# Side-chain changes in a minibinder against FtsZ

FtsZ is the tubulin-like protein that organizes bacterial cell division. The target is a Bacteroidaceae FtsZ sequence, possibly a single domain, and its site spans a helical face, a strand and neighbouring loops.

Target sequence: MEDYGYLVNEHEIECFSHSSSTDELVIRVKEVLDKLGEDLLNSSIDFERFVMIIEYNSQNELMMNEMNPIHEFIVKFVKDKKMCWGLSQHDDIEGVKITLVASK

Starting binder, 77 residues: GLPVSAETLRELLRKYGLENDPPAKEALKMLEEIDKGIAQVFIWPLIMMKAGIDTEKVTVREGLKALEREVKELEAQ

Co-folded model of the target and the binder:
């Protein structure tokens, strides 16, 4: 029986996701990004592409100054690689949730 | 991200006198080397600050609408 394990490893995709329900603006975003950063540092995979999905509660919208931590995260972890991002407003989440889909 | 060309983003930075500022130059480099969606994350707050907008009081949704209006006006010229 031929071993196809190496083919499975060529398309490694990881999905990291964290939430924060704190009321303190900017901090709620920093908390989530710190956890996503830990996920990336703990991974043995050198990811090449990223999709960042930012979800927030419709009653407590994301503020413009909350983009600053996202800027810092991109500089530190995405650098010159490929990334796209999106925002989504929801009634059914408590605060902010950021999902980072990363692949080789 | 907002569908906008790199040329239009450069013109926005020029409009607000930012084209030679180090943070704006870094964002333009990201625009050319990474992705225009990512570059918008860096460019828009700079424009907002230069326009005197209190980013602690403006939502991302409101800011993107304002950017969208600016883009449409520039592209209509």
């Amino acid at each position: 029986m031929e071993d196809y394990g190496y083919l499975v490893n060529e398309h490694e995709i990881e999905c990291f996701s964290h939430s924060s329900s704190t009321d303190e603006l900017v901090i709620r975003v920093k908390e989530v990004l710190d956890k996503l950063g830990e996920d990336l540092l703990n991974s043995s995979i050198d990811f090449e592409r990223f999709v960042m999905i930012i979800e927030y509660n419709s009653q407590n919208e994301l503020m413009m100054n909350e983009m600053n931590p996202i800027h810092e995260f991109i500089v530190k972890f995405v650098k010159d690689k490929k990334m796209c991002w999106g925002l989504s407003q929801h009634d059914d989440i408590e605060g902010v949730k950021i999902t980072l889909v990363a692949s080789k | 991200g907002l569908p906008v060309s790199a040329e239009t983003l450069r013109e926005l930075l020029r409009k607000y006198g930012l084209e030679n500022d180090p943070p704006a130059k870094e964002a333009l480099k990201m625009l050319e080397e990474i992705d225009k969606g990512i570059a918008q994350v860096f460019i828009w707050p700079l424009i907002m600050m230069k326009a005197g907008i209190d980013t602690e009081k403006v939502t991302v949704r409101e800011g993107l609408k304002a950017l969208e209006r600016e883009v449409k006006e520039l592209e209509a010229q």

Nothing here has been tested in an assay: both the structures and the effects on binding are computed predictions.

In the starting design, binder helix 3 lies against target M64, M67, H71, I74, V75, M83 and W85. The following loop and the start of helix 4 form backbone hydrogen bonds with target L62, M64 and N65. Each variant is built from and compared with the current lead, the best design so far.

## E to Y at position 56

Binder E56, in the loop after helix 3, rests against target N65. With tyrosine here, the predicted interface is plausibly less stable, and E56 stays. The variant cannot be placed reliably on the target, so its contacts offer no explanation.

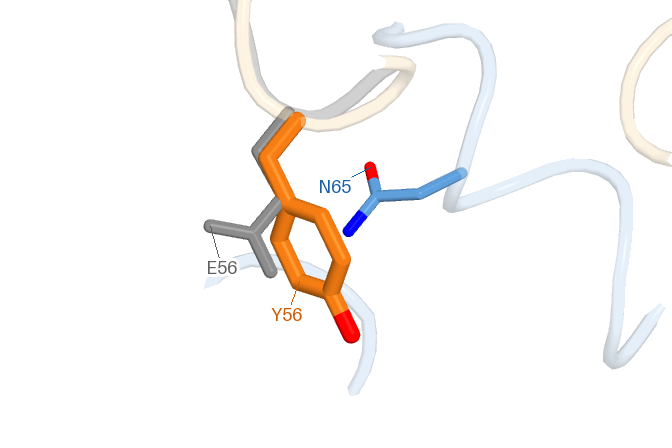
E to Y at position 56 beside target N65, with the old side chain gray, the new one orange and target residues blue. In every panel, a dashed line is a polar contact in that particular model; the text follows the consensus of the predictions, so the two can differ.

## E to H at position 33

Binder E33, in the loop before helix 3, only grazes target D80. Computed scoring places the histidine variant above the current lead, and the change is carried forward. H33 lies against target D80 and hydrogen-bonds to the backbone of D80 and K81. Nearby contacts rearrange: binder D35 gains a backbone bond with target M83, while binder G37 loses its bond to target W85. Removing a negative charge beside an aspartate may help the loop settle.

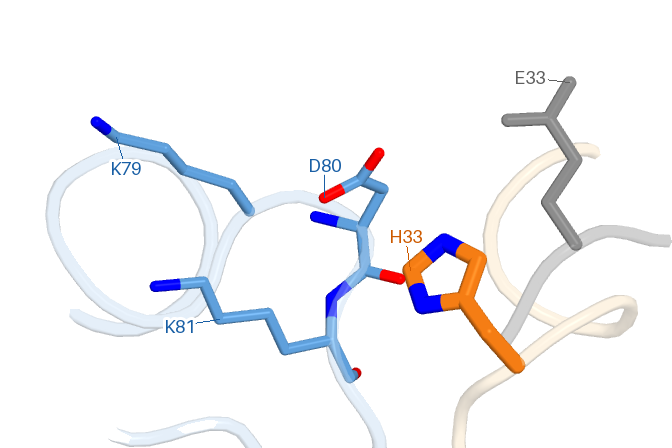
E to H at position 33 near target K79, D80 and K81, with the old binder laid onto the new pose.

## V to F at position 41

Binder V41, in helix 3, contacts target M67 and W85. The predicted outcome of phenylalanine is no real change in binding, and V41 remains. The ring meets the same partners, suggesting that extra bulk fits but adds little.

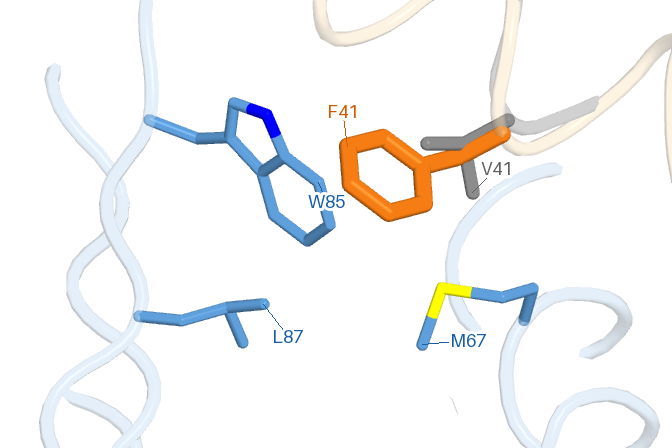
V to F at position 41, with target M67, W85 and L87.

## E to D at position 56

This change shortens the acidic binder side chain lying against target N65. The modelled interface is plausibly as stable as before, and the lead keeps E56. Aspartate still reaches N65, so the length of glutamate appears unnecessary.

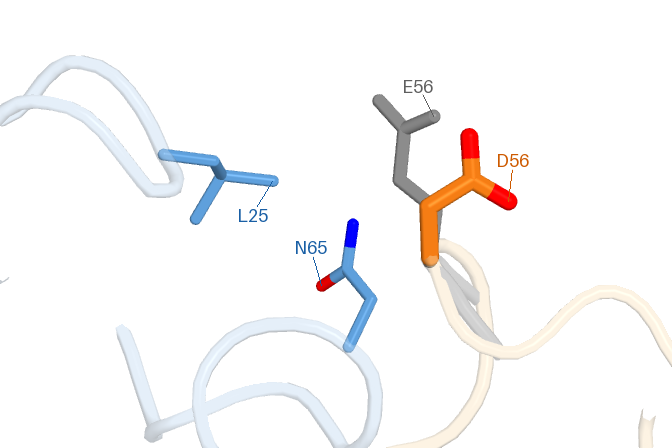
E to D at position 56, with target L25 and N65.

## H to Q at position 33 and T to Y at position 59

Binder H33 bonds to the backbone of target D80 and K81, while binder T59, in the loop before helix 4, touches target E61 and M63. Computed scoring puts the pair far below the current lead, and neither is kept. No dependable bound arrangement emerges, and the two effects cannot be separated.

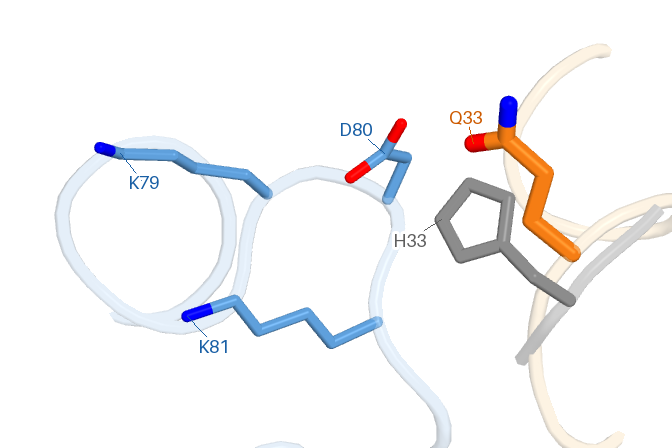
H to Q at position 33, with target K79, D80 and K81.

## V to A at position 41 and T to R at position 59

Binder V41 sits against target M67 and W85, and binder T59 against target E61 and M63. The expected outcome is a loss of binding, so the lead stands. R59 adds a salt bridge to target E61, but A41 no longer reaches target M67. Lost hydrophobic packing may outweigh the new charge pair, although neither change is examined alone.

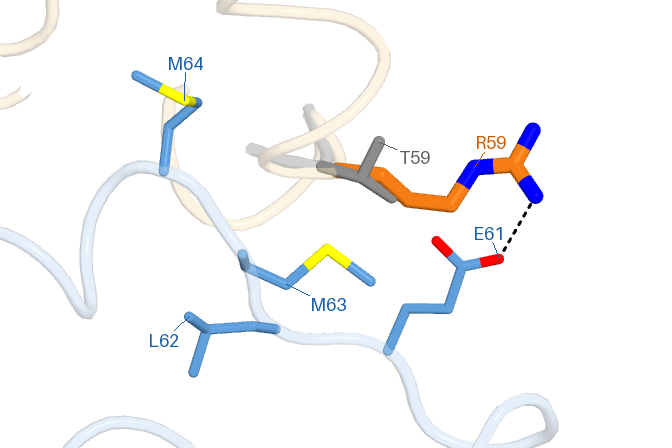
T to R at position 59, with target E61, L62, M63 and M64.

## E to Y at position 26

Binder E26, in helix 2, lies just within reach of target H71 and V75. With tyrosine, the predicted interface is plausibly less stable, and the change is dropped. Y26 contacts target V75 and bonds to the backbone of target K79. However, binder M30 leaves target H71 and V75, and binder D35 loses its backbone bond to target M83. The large ring may displace more useful contacts than it makes.

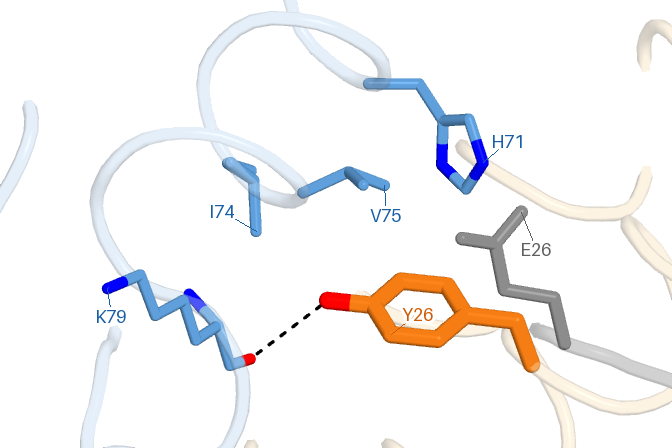
E to Y at position 26, with target H71, I74, V75 and K79.

## P to R at position 45

Binder P45, within helix 3, touches target M64. Computed scoring places arginine far above the current lead, and this variant takes over. R45 retains M64, extends to target M67 and N68, and hydrogen-bonds to N68. Binder V41 also gains target M64, and binder F42 gains target M67. Arginine's long stem probably suits the methionines while its tip satisfies the asparagine, and removing proline may also steady the helix.

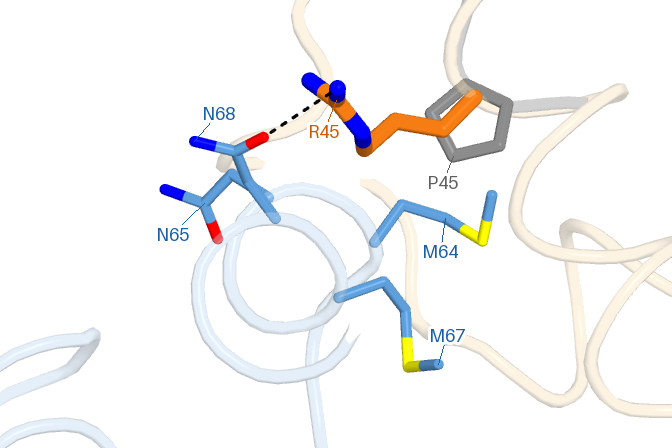
P to R at position 45, with target M64, N65, M67 and N68.

## F to Q at position 42

Binder F42, in helix 3, nestles among target M67, I70, H71 and I74. The predicted outcome of glutamine is a large loss of binding, and F42 is retained. Of those partners, Q42 keeps only H71. A polar amide is probably a poor substitute for a ring covering this mostly hydrophobic patch.

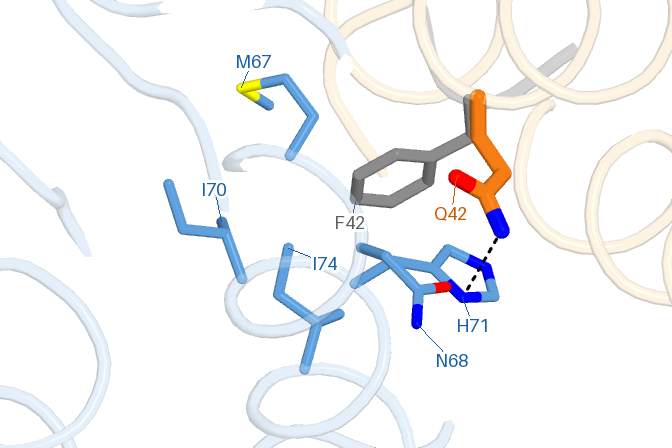
F to Q at position 42, with target M67, I70, H71 and I74.

## I to F at position 38 and R to I at position 45

In binder helix 3, I38 lies along target M83, C84 and W85, while R45 meets target M64, M67 and N68. After both changes, the modelled interface is plausibly far less stable, and the pair is set aside. F38 keeps target W85 but trades its other strand contacts for target M67, I70, H71 and I74. I45 loses the hydrogen bond to target N68. Either change, or both, could be responsible.

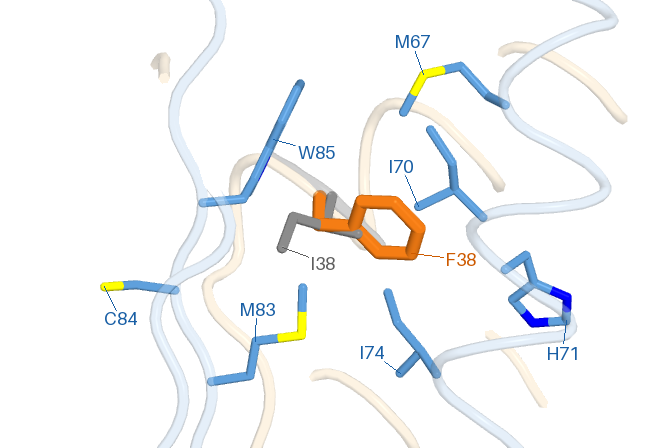
I to F at position 38, with target M67, I70, H71, I74, M83, C84 and W85.

## H to Y at position 33

In the current lead, binder H33 contacts target K79, D80 and K81 and bonds to the backbone of target K79 and M83. Computed scoring puts tyrosine level with the lead, which keeps H33. Y33 rests on target D80 and K81 without those bonds, suggesting that a ring against this loop matters more than any particular hydrogen bond.

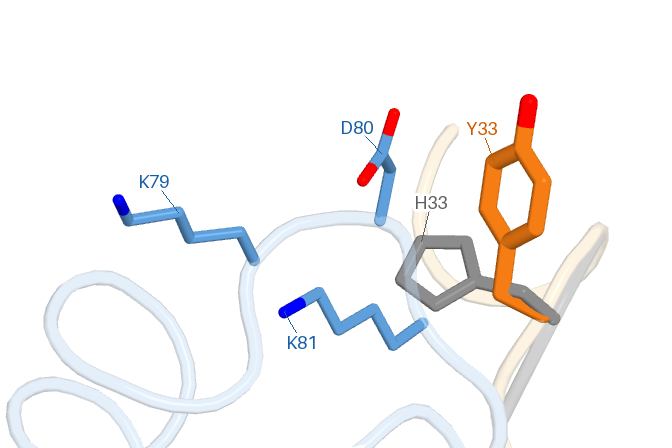
H to Y at position 33, with target K79, D80 and K81.

## D to M at position 35

Binder D35, in the loop before helix 3, pairs its backbone with target M83 and touches target C84. The expected outcome of methionine is a large loss of binding, so D35 stays. M35 preserves both interactions, which therefore do not explain the result. The effect may be indirect, through loop shape: binder H33 loses its bond to target K79 and its contact with K81, and binder I38 leaves target M83.

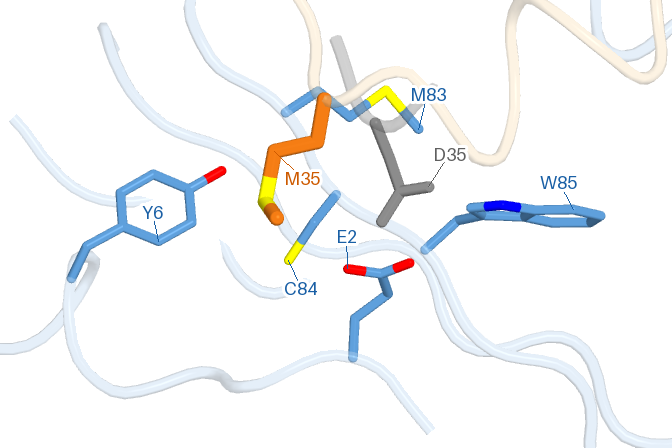
D to M at position 35, with target E2, Y6, M83, C84 and W85.

## P to Y at position 23 and I to W at position 34

Binder P23, in helix 2, brushes target H71, and binder loop residue I34 leans on target M83. With both replaced, the predicted interface is plausibly less stable, and neither change is kept. Y23 meets target H71, while W34 adds target I74 and a bond to the backbone of target K79. Binder M30 loses both H71 and I74, so the rings may crowd it out, though their separate roles are unresolved.

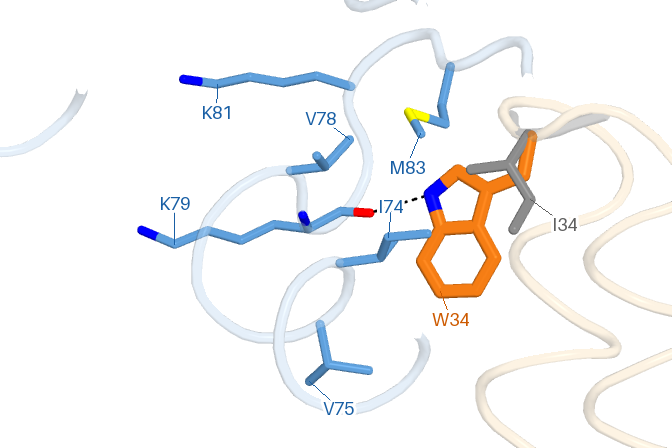
I to W at position 34, with target I74, V75, V78, K79, K81 and M83.

## M to F at position 48

Binder M48, in helix 3, lies against target M64. Computed scoring places phenylalanine far below the current lead, and M48 remains. F48 still touches M64, so the contacts do not account for the drop. A flexible chain may simply fit there better than a rigid ring.

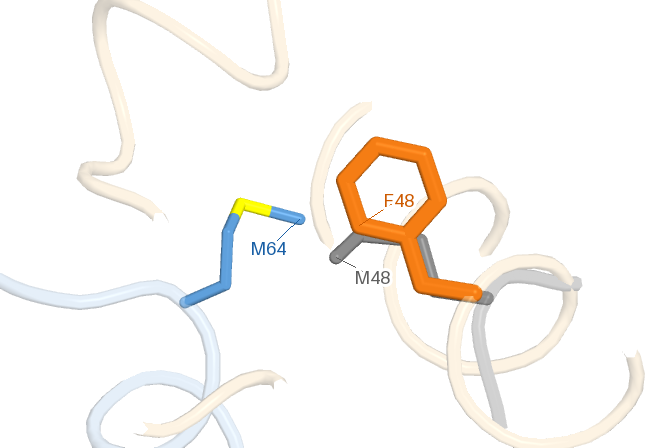
M to F at position 48, with target M64.

## G to E at position 37 and W to M at position 44

In binder helix 3, G37 scarcely reaches target W85, and W44 only skims target M64. The predicted outcome is a gain in binding, and both changes enter the lead. E37 hydrogen-bonds to target W85, and M44 settles against target M64. Either contact could contribute, as could replacing glycine with a better helix former, so the credit belongs to the pair.

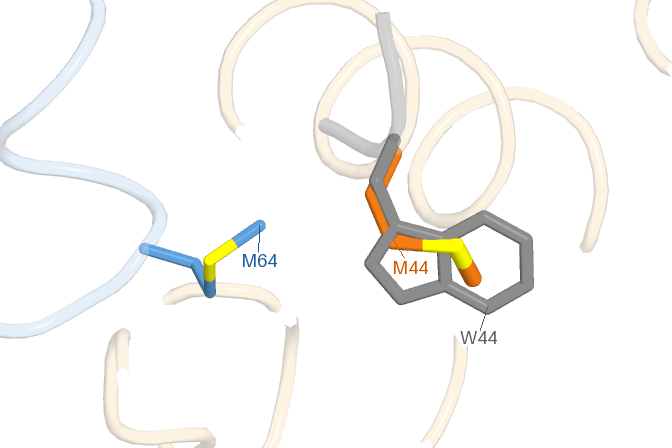
W to M at position 44, with target M64.

## H to R at position 33

Binder H33 now touches target D80 and K81 and shares a backbone bond with target M83. With arginine, the modelled interface is plausibly less stable, and H33 is retained. R33 keeps D80 and M83 and bonds to the backbone of target K79, but leaves K81, while binder E26 loses a hydrogen bond to target H71. A flexible, positive side chain may sit poorly beside the target's lysines.

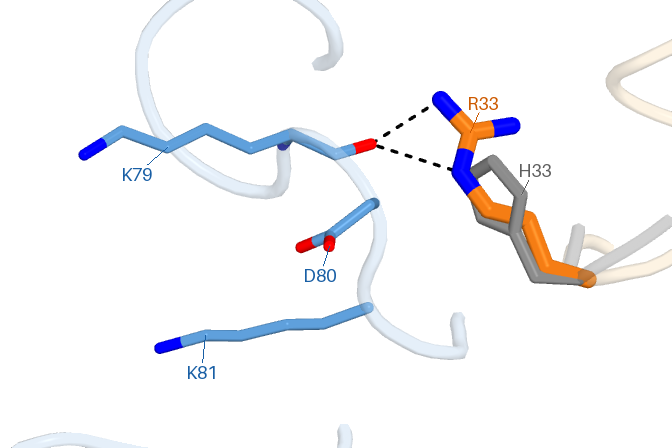
H to R at position 33, with target K79, D80 and K81.

## H to F at position 33

This change puts a nonpolar ring where binder H33 meets target D80, K81 and M83. Computed scoring places it level with the current lead, which is unchanged. F33 lies along target K79, D80 and K81 without the backbone bond to M83. As with tyrosine, aromatic packing appears sufficient.

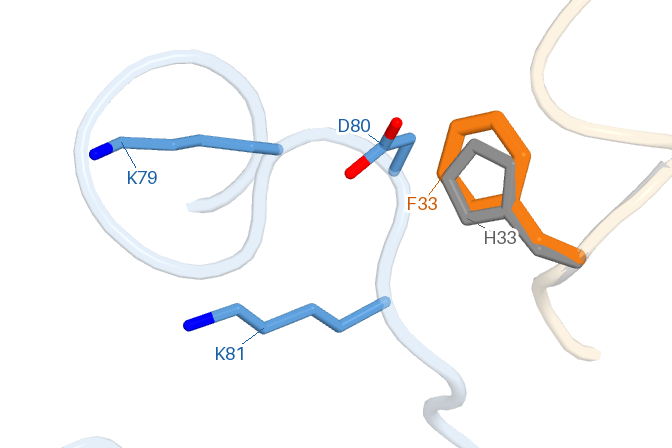
H to F at position 33, with target K79, D80 and K81.

## E to H at position 26

Binder E26 hydrogen-bonds to target H71 in the current lead. The expected outcome of histidine is no real change in binding, and E26 stays. H26 preserves that bond, although binder M30 loses contact with H71. A modest polar partner for H71 seems to fit better here than the larger tyrosine.

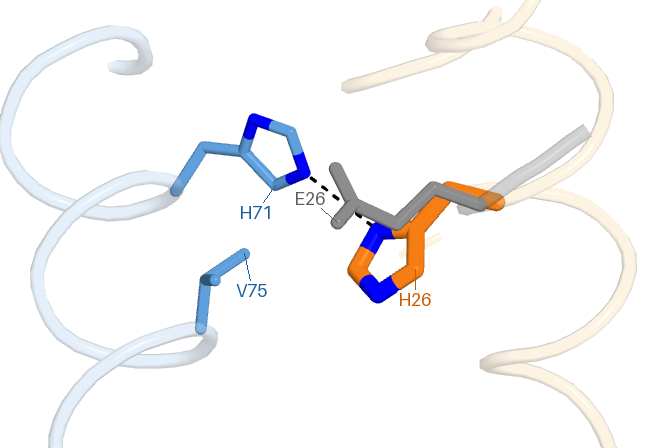
E to H at position 26, with target H71 and V75.

## The final design and what the target favors

The best design carries E to H at position 33, G to E at position 37, W to M at position 44 and P to R at position 45. Its predicted binding ranks far above that of the start, and its interface is modelled with confidence.

Final sequence: GLPVSAETLRELLRKYGLENDPPAKEALKMLEHIDKEIAQVFIMRLIMMKAGIDTEKVTVREGLKALEREVKELEAQ

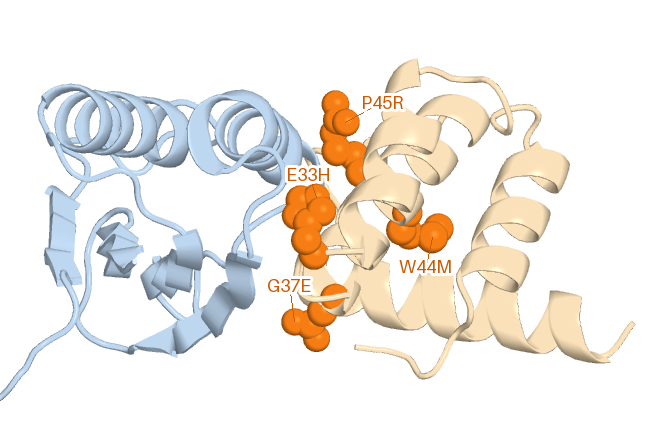
The whole final complex, with the target pale blue, the binder pale orange and side chains that differ from the start as orange spheres.

The predictions favor a hydrophobic face on binder helix 3: I38 along the target strand, valine or phenylalanine at position 41 against target M67 and W85, and F42 on the patch around target I70 and I74. Flexible methionines at binder positions 44 and 48 meet target M64. Polar groups complete this face, with binder R45 bonding to target N68 and binder E37 to target W85, although the benefit of E37 and M44 is seen only jointly.

On the flanks, the predictions favor an aromatic ring at binder position 33, aspartate at 35, glutamate or histidine at 26, and either acidic residue at 56. Binder H33 and D35 make backbone bonds with target M83, while binder T55, V58 and V60 do so with target N65, M64 and L62, respectively.

They disfavor glutamine at binder position 42, phenylalanine at 48 and methionine at 35 most strongly, followed by glutamate or arginine at 33 and tyrosine at 26 or 56. Added bulk that makes new contacts while displacing established ones tends to lower predicted binding to this target.